# Designing a minibinder against a Jonesia transcriptional activator ligand binding domain protein

Target sequence: MSFRVGNAFSDPRVTMRQPQPVVLIRGTLNPAHVSAFYATAFPELASWLNLNRIPVSGPPVTLSHIASSTMMEVAAAYPVTVKVPTTQRITMGTLPGGPVASLIVQGSHEYLADGYDHLRAWLGENGYGPGPVSWASYIRLPDEHGDQRACVTELSWPIA

Starting binder: MSKSDFAVLGILYGLEKYLEKLDDDEKRKKFDEVIKKHSKELEKVESPEELKKVFKKIIKEAE

Modelled complex:
């Protein structure tokens, strides 16, 4: 995998994925409220998993679908390999299997929007239609000093 | 979009660091109680600075 000078993300690729079970909290909300949603959802999920002693099987995930200028469907999620007890807010779901386009963003998260734009453009150039839902997997977070250069995030978009 | 991504990173980083400290069931229950107690305060956060303040309070209270 190589990065171009001036870019913080890998070349896109398509892989065949297996479906991945997740435990999640969904929200349907105005985009201005997304930060507040994640601020409550991720701690609630993490606490629930800890209380039930359920290990995660991969990095935390955010899912998103923009329905309009005033409405987004979002989810905070953790991948799991076992069933998690559910509540009204905490449910099980699945990251779709099949062909998924993805790329890696390395370094500062200021590049995530650029990464999504690049992935979308690449899909169009290669004759793929992007699915309505995409997700980010937060593979590596900043180090203990807050240095974002070590961050690794995978952006994924199922294709039709 | 970048505001939303920045908030998620701050939340996940704080969670990861704190969850490493929870090594018994009493600490896990305490964390759950403190998160629920501050749920409405978290819903009202309008900036990254406010988010940092609320999480700092949560972590200190859960200790």
């Amino acid at each position: 995998m190589s990065f171009r000078v001036g870019n913080a993300f890998s070349d896109p690729r398509v892989t065949m994925r297996q479906p991945q079970p997740v435990v999640l909290i969904r929200g349907t909300l105005n985009p201005a409220h997304v930060s507040a949603f994640y601020a409550t959802a991720f701690p609630e999920l993490a606490s629930w998993l800890n209380l039930n002693r359920i290990p995660v099987s991969g990095p935390p995930v955010t899912l998103s679908h923009i329905a309009s200028s005033t409405m987004m469907e979002v989810a905070a999620a953790y991948p799991v390999t076992v069933k998690v007890p559910t509540t009204q807010r905490i449910t099980m779901g699945t990251l779709p299997g099949g062909p998924v386009a993805s790329l890696i963003v390395q370094g500062s998260h200021e590049y995530l929007a650029d990464g999504y734009d690049h992935l979308r453009a690449w899909l169009g150039e290669n004759g793929y239609g992007p699915g309505p839902v995409s997700w980010a997997s937060y593979i590596r977070l900043p180090d203990e000093h807050g240095d974002q250069r070590a961050c690794v995030t995978e952006l994924s978009w199922p294709i039709a | 979009m970048s505001k939303s991504d920045f908030a998620v990173l701050g939340i996940l980083y704080g969670l990861e660091k704190y969850l490493e400290k929870l090594d018994d069931d009493e600490k896990r229950k305490k964390f759950d109680e403190v998160i629920k107690k501050h749920s409405k305060e978290l819903e009202k956060v309008e900036s990254p600075e406010e988010l940092k303040k609320v999480f700092k309070k949560i972590i200190k209270e859960a200790e």

All structures and changes in binding described here are computational predictions, and none has been checked by measurement.

1. The binder mutant Leu9→Glu/Ser39→Arg is strongly favored by the calculation over the starting design. In helix 1, Glu9 keeps leucine's contacts with target His109 and Tyr138, reaches Cys151 and hydrogen-bonds to the His109 backbone. In helix 2, Ser39 only grazes target Thr40, whereas the longer Arg39 rests against it and forms a salt bridge with Glu44, despite the nearby positive Arg89. Either new polar link could explain the gain. This mutant becomes the reference, the best design so far.

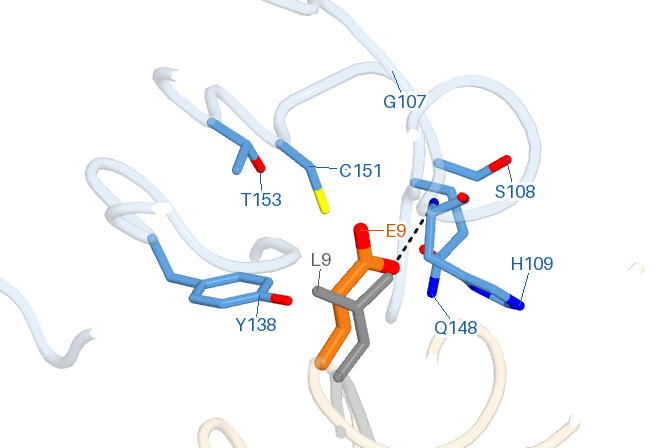
Leu9→Glu near target His109, Tyr138 and Cys151, with the old side chain gray, the new one orange and target residues blue. Here and below, any dashes link polar atoms that lie close in one sampled model; the discussion ignores those that don't recur across predictions.

2. Leu15→Lys/Glu43→Val is strongly disfavored. No reliable binding mode is predicted. In the reference, Leu15 covers target Phe42, Pro43 and Ala46, and Glu43 touches target Thr40. Placing a charge on that nonpolar patch is the likelier problem, although the replacements are not separated.

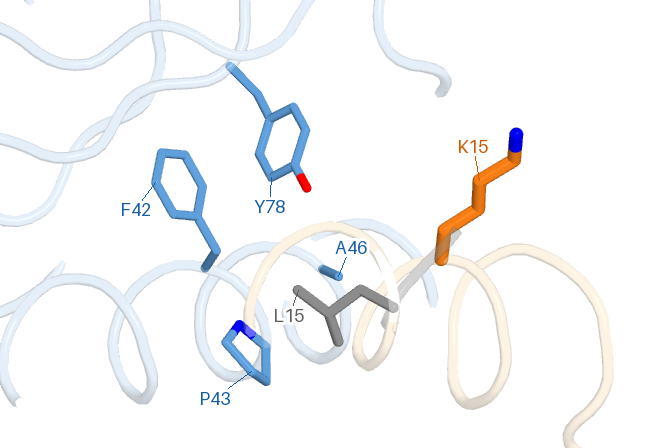
Leu15→Lys with target Phe42, Pro43 and Ala46.

3. The calculation strongly disfavors Met1→His/Phe6→Gln/Ile11→Tyr/Arg28→Ser. The complex cannot be modelled with confidence. Met1 has no stable partner, but Phe6 meets target His109, Ile11 meets Tyr38 and Ala39, and Arg28 lies along Asn50, Leu51 and Arg53. With several parts of the interface altered, no single cause stands out.

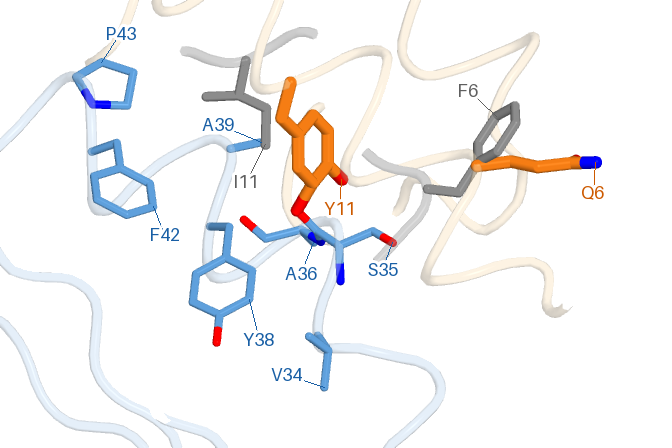
Ile11→Tyr/Phe6→Gln near target Ser35, Tyr38 and Ala39.

4. Lys3→Ile/Ser4→Asn/Phe6→Tyr/Glu16→His is heavily disfavored. The binder's placement becomes uncertain. Lys3, Ser4 and Glu16 only brush the target, while Phe6 leans on target His109 and forms a backbone hydrogen bond with it. Tyrosine adds just a hydroxyl, so these contacts offer no clear explanation.

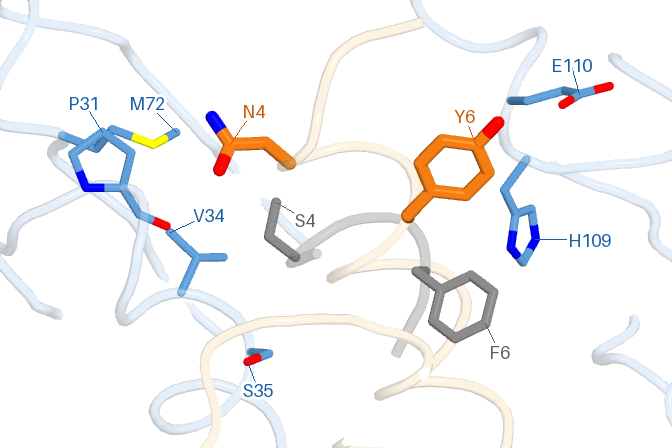
Phe6→Tyr/Ser4→Asn near target Ser35 and His109.

5. Ile11→Thr/Leu12→Val is strongly disfavored by the calculation. No dependable complex emerges. Ile11 lies against target Tyr38 and Ala39, and Leu12 sits among Phe42, Pro60, Tyr138 and Leu141. Both new side chains are smaller, and threonine is polar, so they probably underfill this hydrophobic surface.

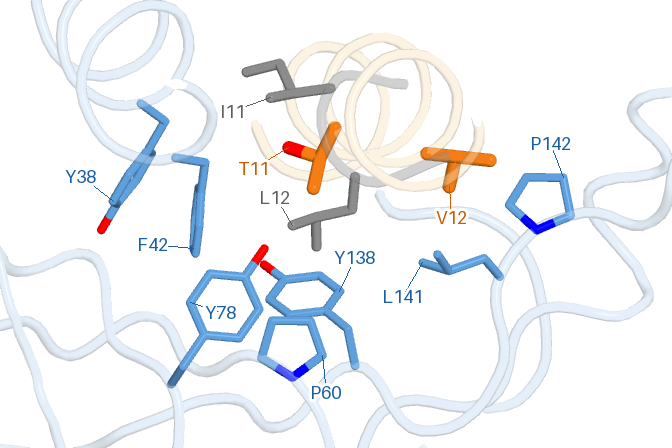
Leu12→Val/Ile11→Thr laid onto the reference pose, with target Tyr38, Phe42, Pro60 and Tyr138.

6. The calculation favors Glu43→Gly. Glutamate's contact with target Thr40 gives way to a faint approach to Ala36 and Thr40, while distant binder Ser4 gains a hydrogen bond to the backbone of target Ala32. The glutamate is evidently dispensable, though the local contacts do not explain the gain. Gly43 is carried into the new reference.

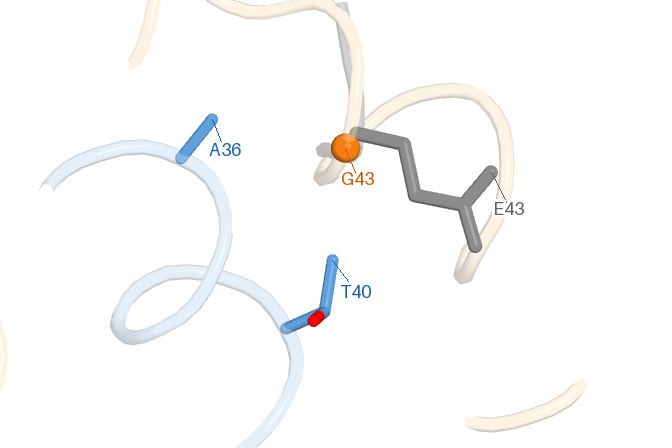
Glu43→Gly beside target Ala36 and Thr40.

7. Glu9→Tyr/Asp25→Gly/Arg39→Tyr/Leu42→Trp is strongly disfavored. The model finds no convincing arrangement. The mutant gives up Glu9, beside target His109 and Tyr138, and the salt bridge from Arg39 to target Glu44. It also puts a bulky ring where Leu42 meets target Thr40, while Asp25 has little contact to lose. Lost charges and crowding are both plausible causes.

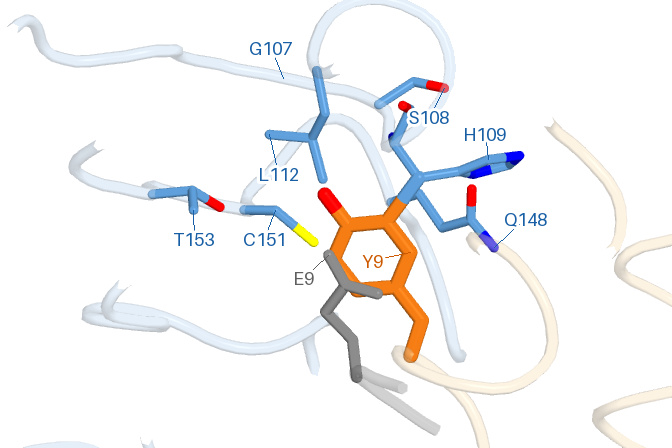
Glu9→Tyr near target His109, Cys151 and Thr153.

8. Asp5→Lys/Phe31→Ile is sharply disfavored by the calculation. No trustworthy pose results. Loop residue Asp5 scarcely reaches target Ser35, and Phe31 in helix 2 rests on target Ser47. These modest contacts do not account for the loss; the ring might also support the binder's fold.

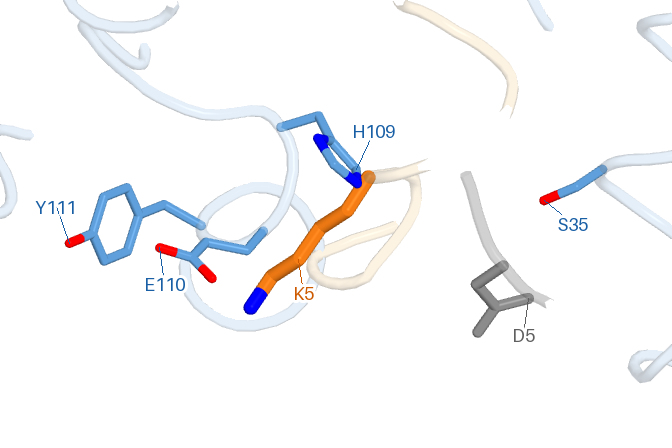
Asp5→Lys laid onto the reference pose, near target Ser35, His109 and Glu110.

9. The calculation disfavors Arg39→Lys/Leu51→Ile. Lys39 keeps the salt bridge to target Glu44 and the contact with Thr40, but no longer leans on Arg89. Ile51 in helix 3 gains contact with target Ser35 and Ala39, while binder Ser4 and Phe6 lose their hydrogen bonds to target Ala32 and Ser35. Preserving the charge is not enough in this pairing.

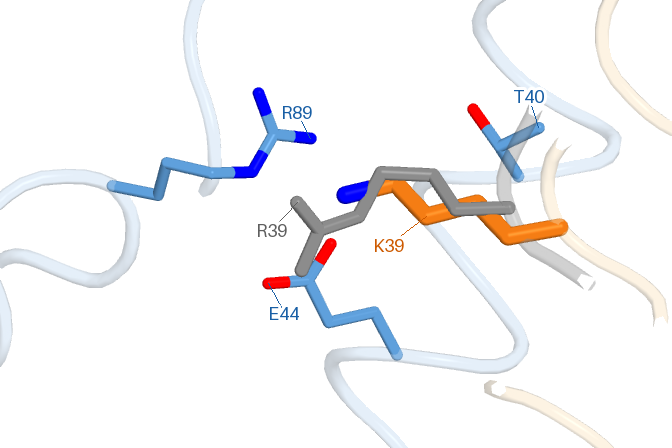
Arg39→Lys with target Thr40, Glu44 and Arg89.

10. Leu22→Val/Lys29→Arg is disfavored. Old and new side chains alike only skim the target, at Asn50 and Leu51 respectively. Binder Ser4 and Phe6 again lose their hydrogen bonds to target Ala32 and Ser35, which suggests an indirect effect on the N-terminal loop.

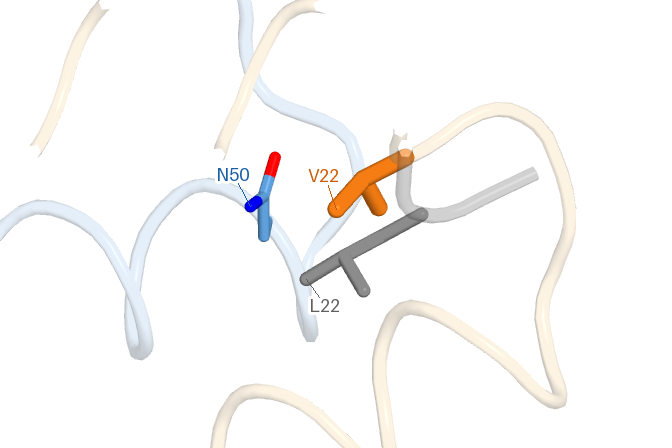
Leu22→Val beside target Asn50.

11. The calculation weighs heavily against Leu15→Met/Phe31→Leu. Met15 keeps target Pro43 but loses Phe42 and Ala46, and Leu31 retains only a trace of the contact with target Ser47. The N-terminal contacts also rearrange. Both replacements are hydrophobic, so shape probably matters here as well as nonpolar character.

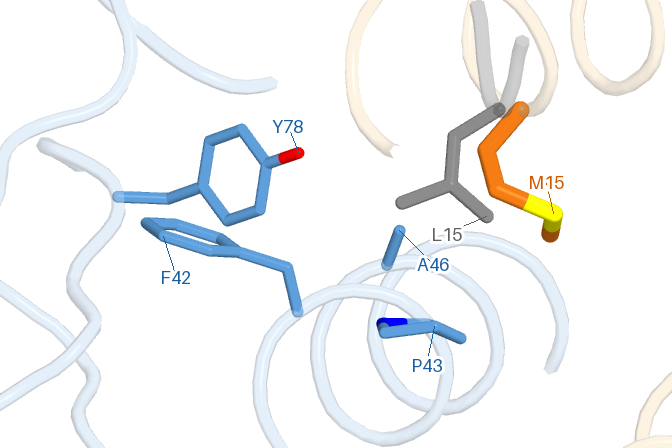
Leu15→Met with target Phe42, Pro43 and Ala46.

12. Phe6→Leu is strongly disfavored. Leu6 still touches target Ser35 but loses the backbone hydrogen bond to it, and the binder shifts. Binder Ser4, Tyr13 and Leu19 lose contacts with target Ala32, Pro142 and Ala46, respectively. In this reference, the ring appears to help seat the whole binder.

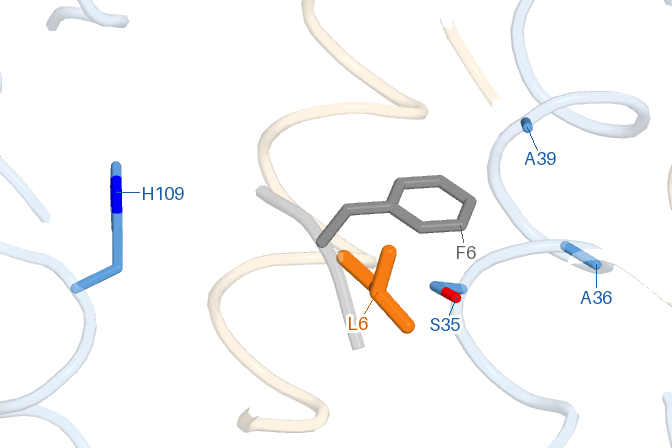
Phe6→Leu near target Ser35, Ala36 and Ala39.

13. Ala7→Thr/Asp32→His is favored by the calculation. Thr7, like alanine, touches target His109. In helix 2, His32 keeps aspartate's hydrogen bond to target Ser47 and contact with Leu51, and also spreads over Glu44 and Trp48. Binder Val8 and Lys36 gain target Thr62 and Glu44, respectively. A broader ring and one less negative charge near Glu44 may explain the gain, though Thr7 could contribute. Both replacements enter the reference.

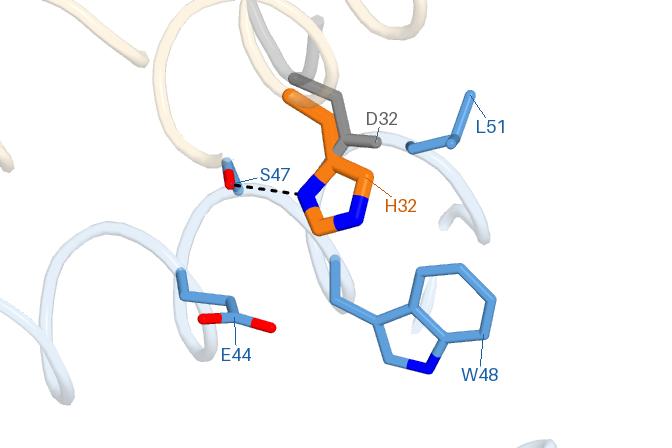
Asp32→His with target Glu44, Ser47, Trp48 and Leu51.

14. Thr7→Ser/Val8→Trp/Leu15→Phe/Arg28→Met is strongly disfavored. The predicted pose is unreliable. Val8 normally nestles among target Tyr38, Phe42, Thr62 and Tyr138, and Leu15 already covers Phe42, Pro43 and Ala46, so large rings may not fit. Changes at Thr7, beside target His109, and Arg28, beside target Asn50, complicate that reading.

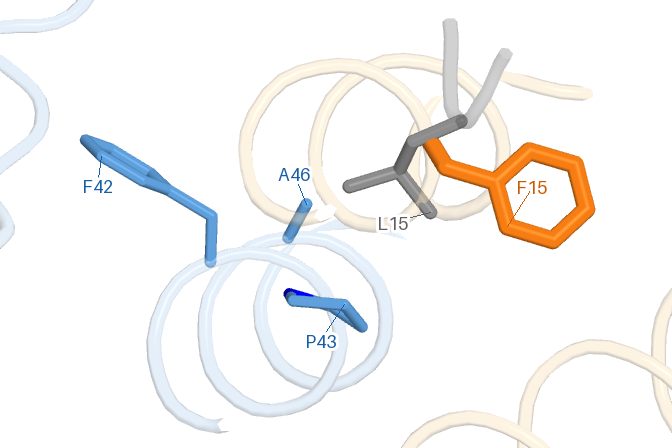
Leu15→Phe laid onto the reference pose, with target Phe42, Pro43 and Ala46.

15. The calculation strongly disfavors Ile35→His/Leu42→Gln. Both helix 2 positions keep their neighbors and add hydrogen bonds to the target backbone, His35 at Thr40 and Glu44, and Gln42 at Ala39. However, binder Val8, Ile11 and Leu19 lose target Phe42, Pro43 and Ala46, respectively. The new bonds apparently fail to repay the lost nonpolar packing and the cost of removing water from polar groups.

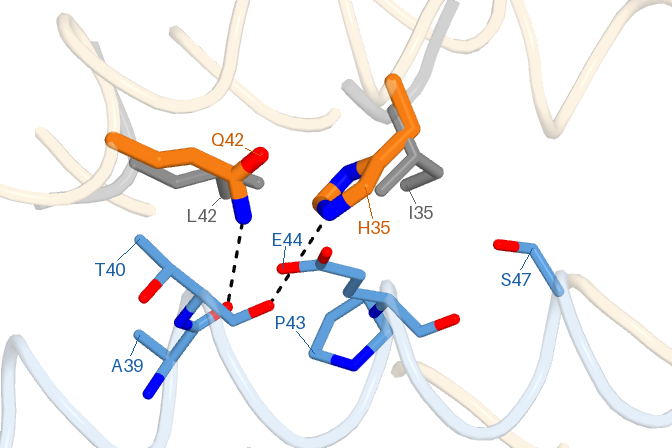
Ile35→His/Leu42→Gln with target Ala39, Thr40, Pro43 and Glu44.

16. Val8→Pro is neither favored nor disfavored to any clear degree. Pro8 keeps target Tyr38, Thr62 and Tyr138 and trades Phe42 for His109. Proline is compact and is often tolerated at the start of a helix, which may explain the even exchange. The reference keeps Val8.

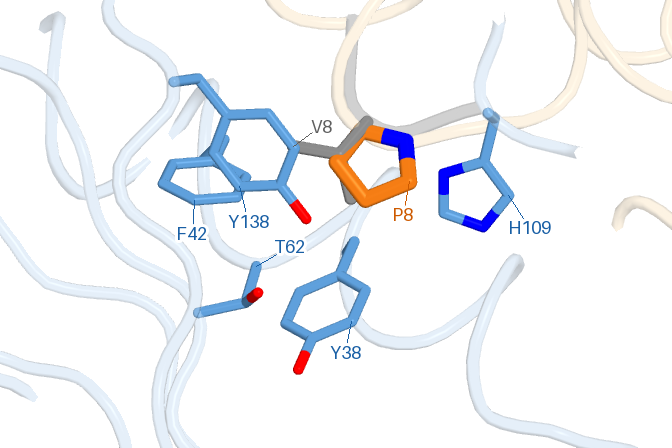
Val8→Pro among target Tyr38, Phe42, Thr62, His109 and Tyr138.

17. Glu9→Gln/Ile11→Thr is heavily disfavored by the calculation. The neutral Gln9 keeps target His109 and Tyr138 but loses Pro142 and Cys151. Thr11 keeps only target Pro43, losing Tyr38 and Ala39, and binder Phe6 and Thr7 also shed contacts. As in mutant 5, a small polar residue at position 11 is suspect, but is not tested alone.

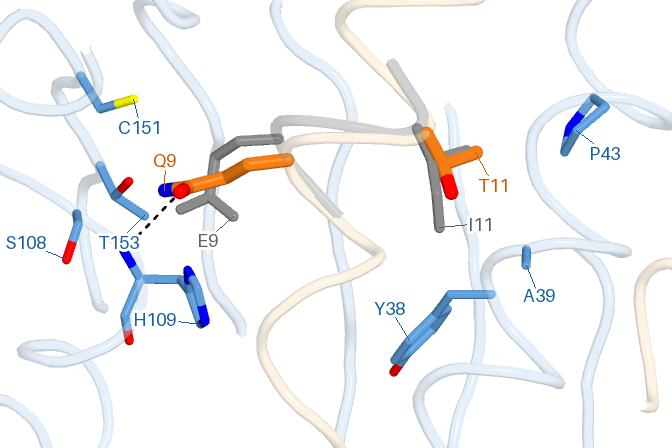
Glu9→Gln/Ile11→Thr near target Tyr38, Ala39, Pro43, His109 and Cys151.

18. The calculation favors Phe6→Leu/Val8→Pro/Tyr13→Phe/Leu51→Phe. Leu6 loses target Ala36 and Ala39 but this time keeps the backbone hydrogen bond to Ser35, and Pro8 sits as in mutant 16. Phe13 stays against target Pro142, Asp143 and Glu144 without tyrosine's hydrogen bonds. Binder Leu51 hardly reaches the target, whereas Phe51 covers Ala39 and Pro43, taking over the latter from binder Phe55. This ring may compensate for the smaller Leu6, showing how a replacement's effect can depend on context. All four enter the reference.

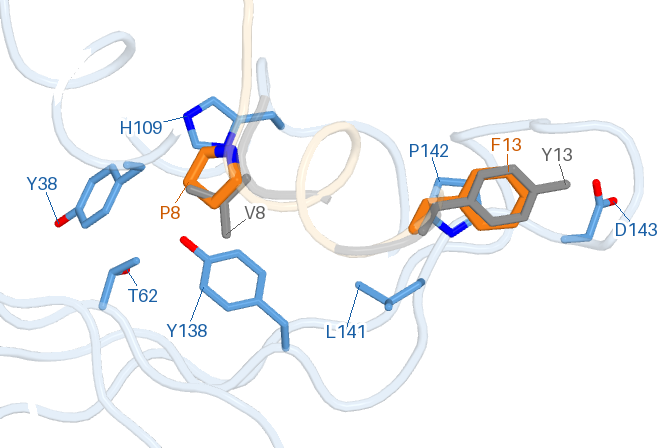
Val8→Pro/Tyr13→Phe near target Tyr38, His109, Tyr138, Pro142 and Asp143.

19. Pro8→Leu/Glu9→Arg is strongly disfavored. The binder adopts a different pose, in which neither new residue has a lasting target contact. Pro8's fit against target Tyr38, Thr62 and Tyr138 disappears, as does Glu9's hydrogen bond to His109. Added bulk, reversed charge or both probably dislodge this end of helix 1.

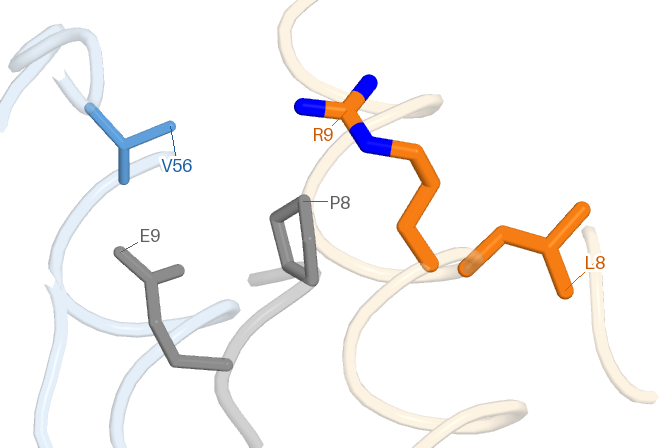
Pro8→Leu/Glu9→Arg, with the old binder laid onto the new pose near target Val56.

The best design is mutant 18, which the calculation strongly favors over the start and models with a confident interface. It carries Phe6→Leu/Ala7→Thr/Val8→Pro/Leu9→Glu/Tyr13→Phe/Asp32→His/Ser39→Arg/Glu43→Gly/Leu51→Phe.

Final binder: MSKSDLTPEGILFGLEKYLEKLDDDEKRKKFHEVIKKHRKELGKVESPEEFKKVFKKIIKEAE

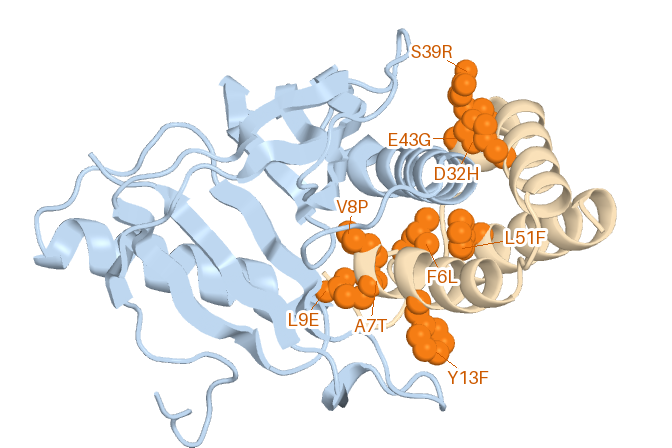
The final complex, with the target pale blue, the binder pale orange and side chains that differ from the start as orange spheres.

For this target, the predictions favor a closely fitted nonpolar face on binder helix 1: compact valine or proline at position 8, with Ile11, Leu12 and Leu15 covering target Tyr38, Phe42, Pro43 and Tyr138. Beside it, they favor glutamate at binder position 9 near target His109, and an aromatic ring at 13 along target Pro142 to Glu144.

On the other helices, the favored designs place His32 at target Ser47 and Trp48, Arg39 at target Glu44, and nonpolar Phe31, Ile35, Leu42 and Phe51 along the target helix from Ala39 to Ser47. Binder position 43 needs no side chain.

The predictions argue against charged, smaller or much larger residues on the helix 1 hydrophobic face, against replacing Glu9, and against trading nonpolar packing for hydrogen bonds at binder positions 35 and 42. Most of this evidence comes from combined replacements, so individual preferences remain inferences. Shrinking binder Phe6 is also risky, since leucine there is disfavored alone and appears in a favored design only alongside other changes.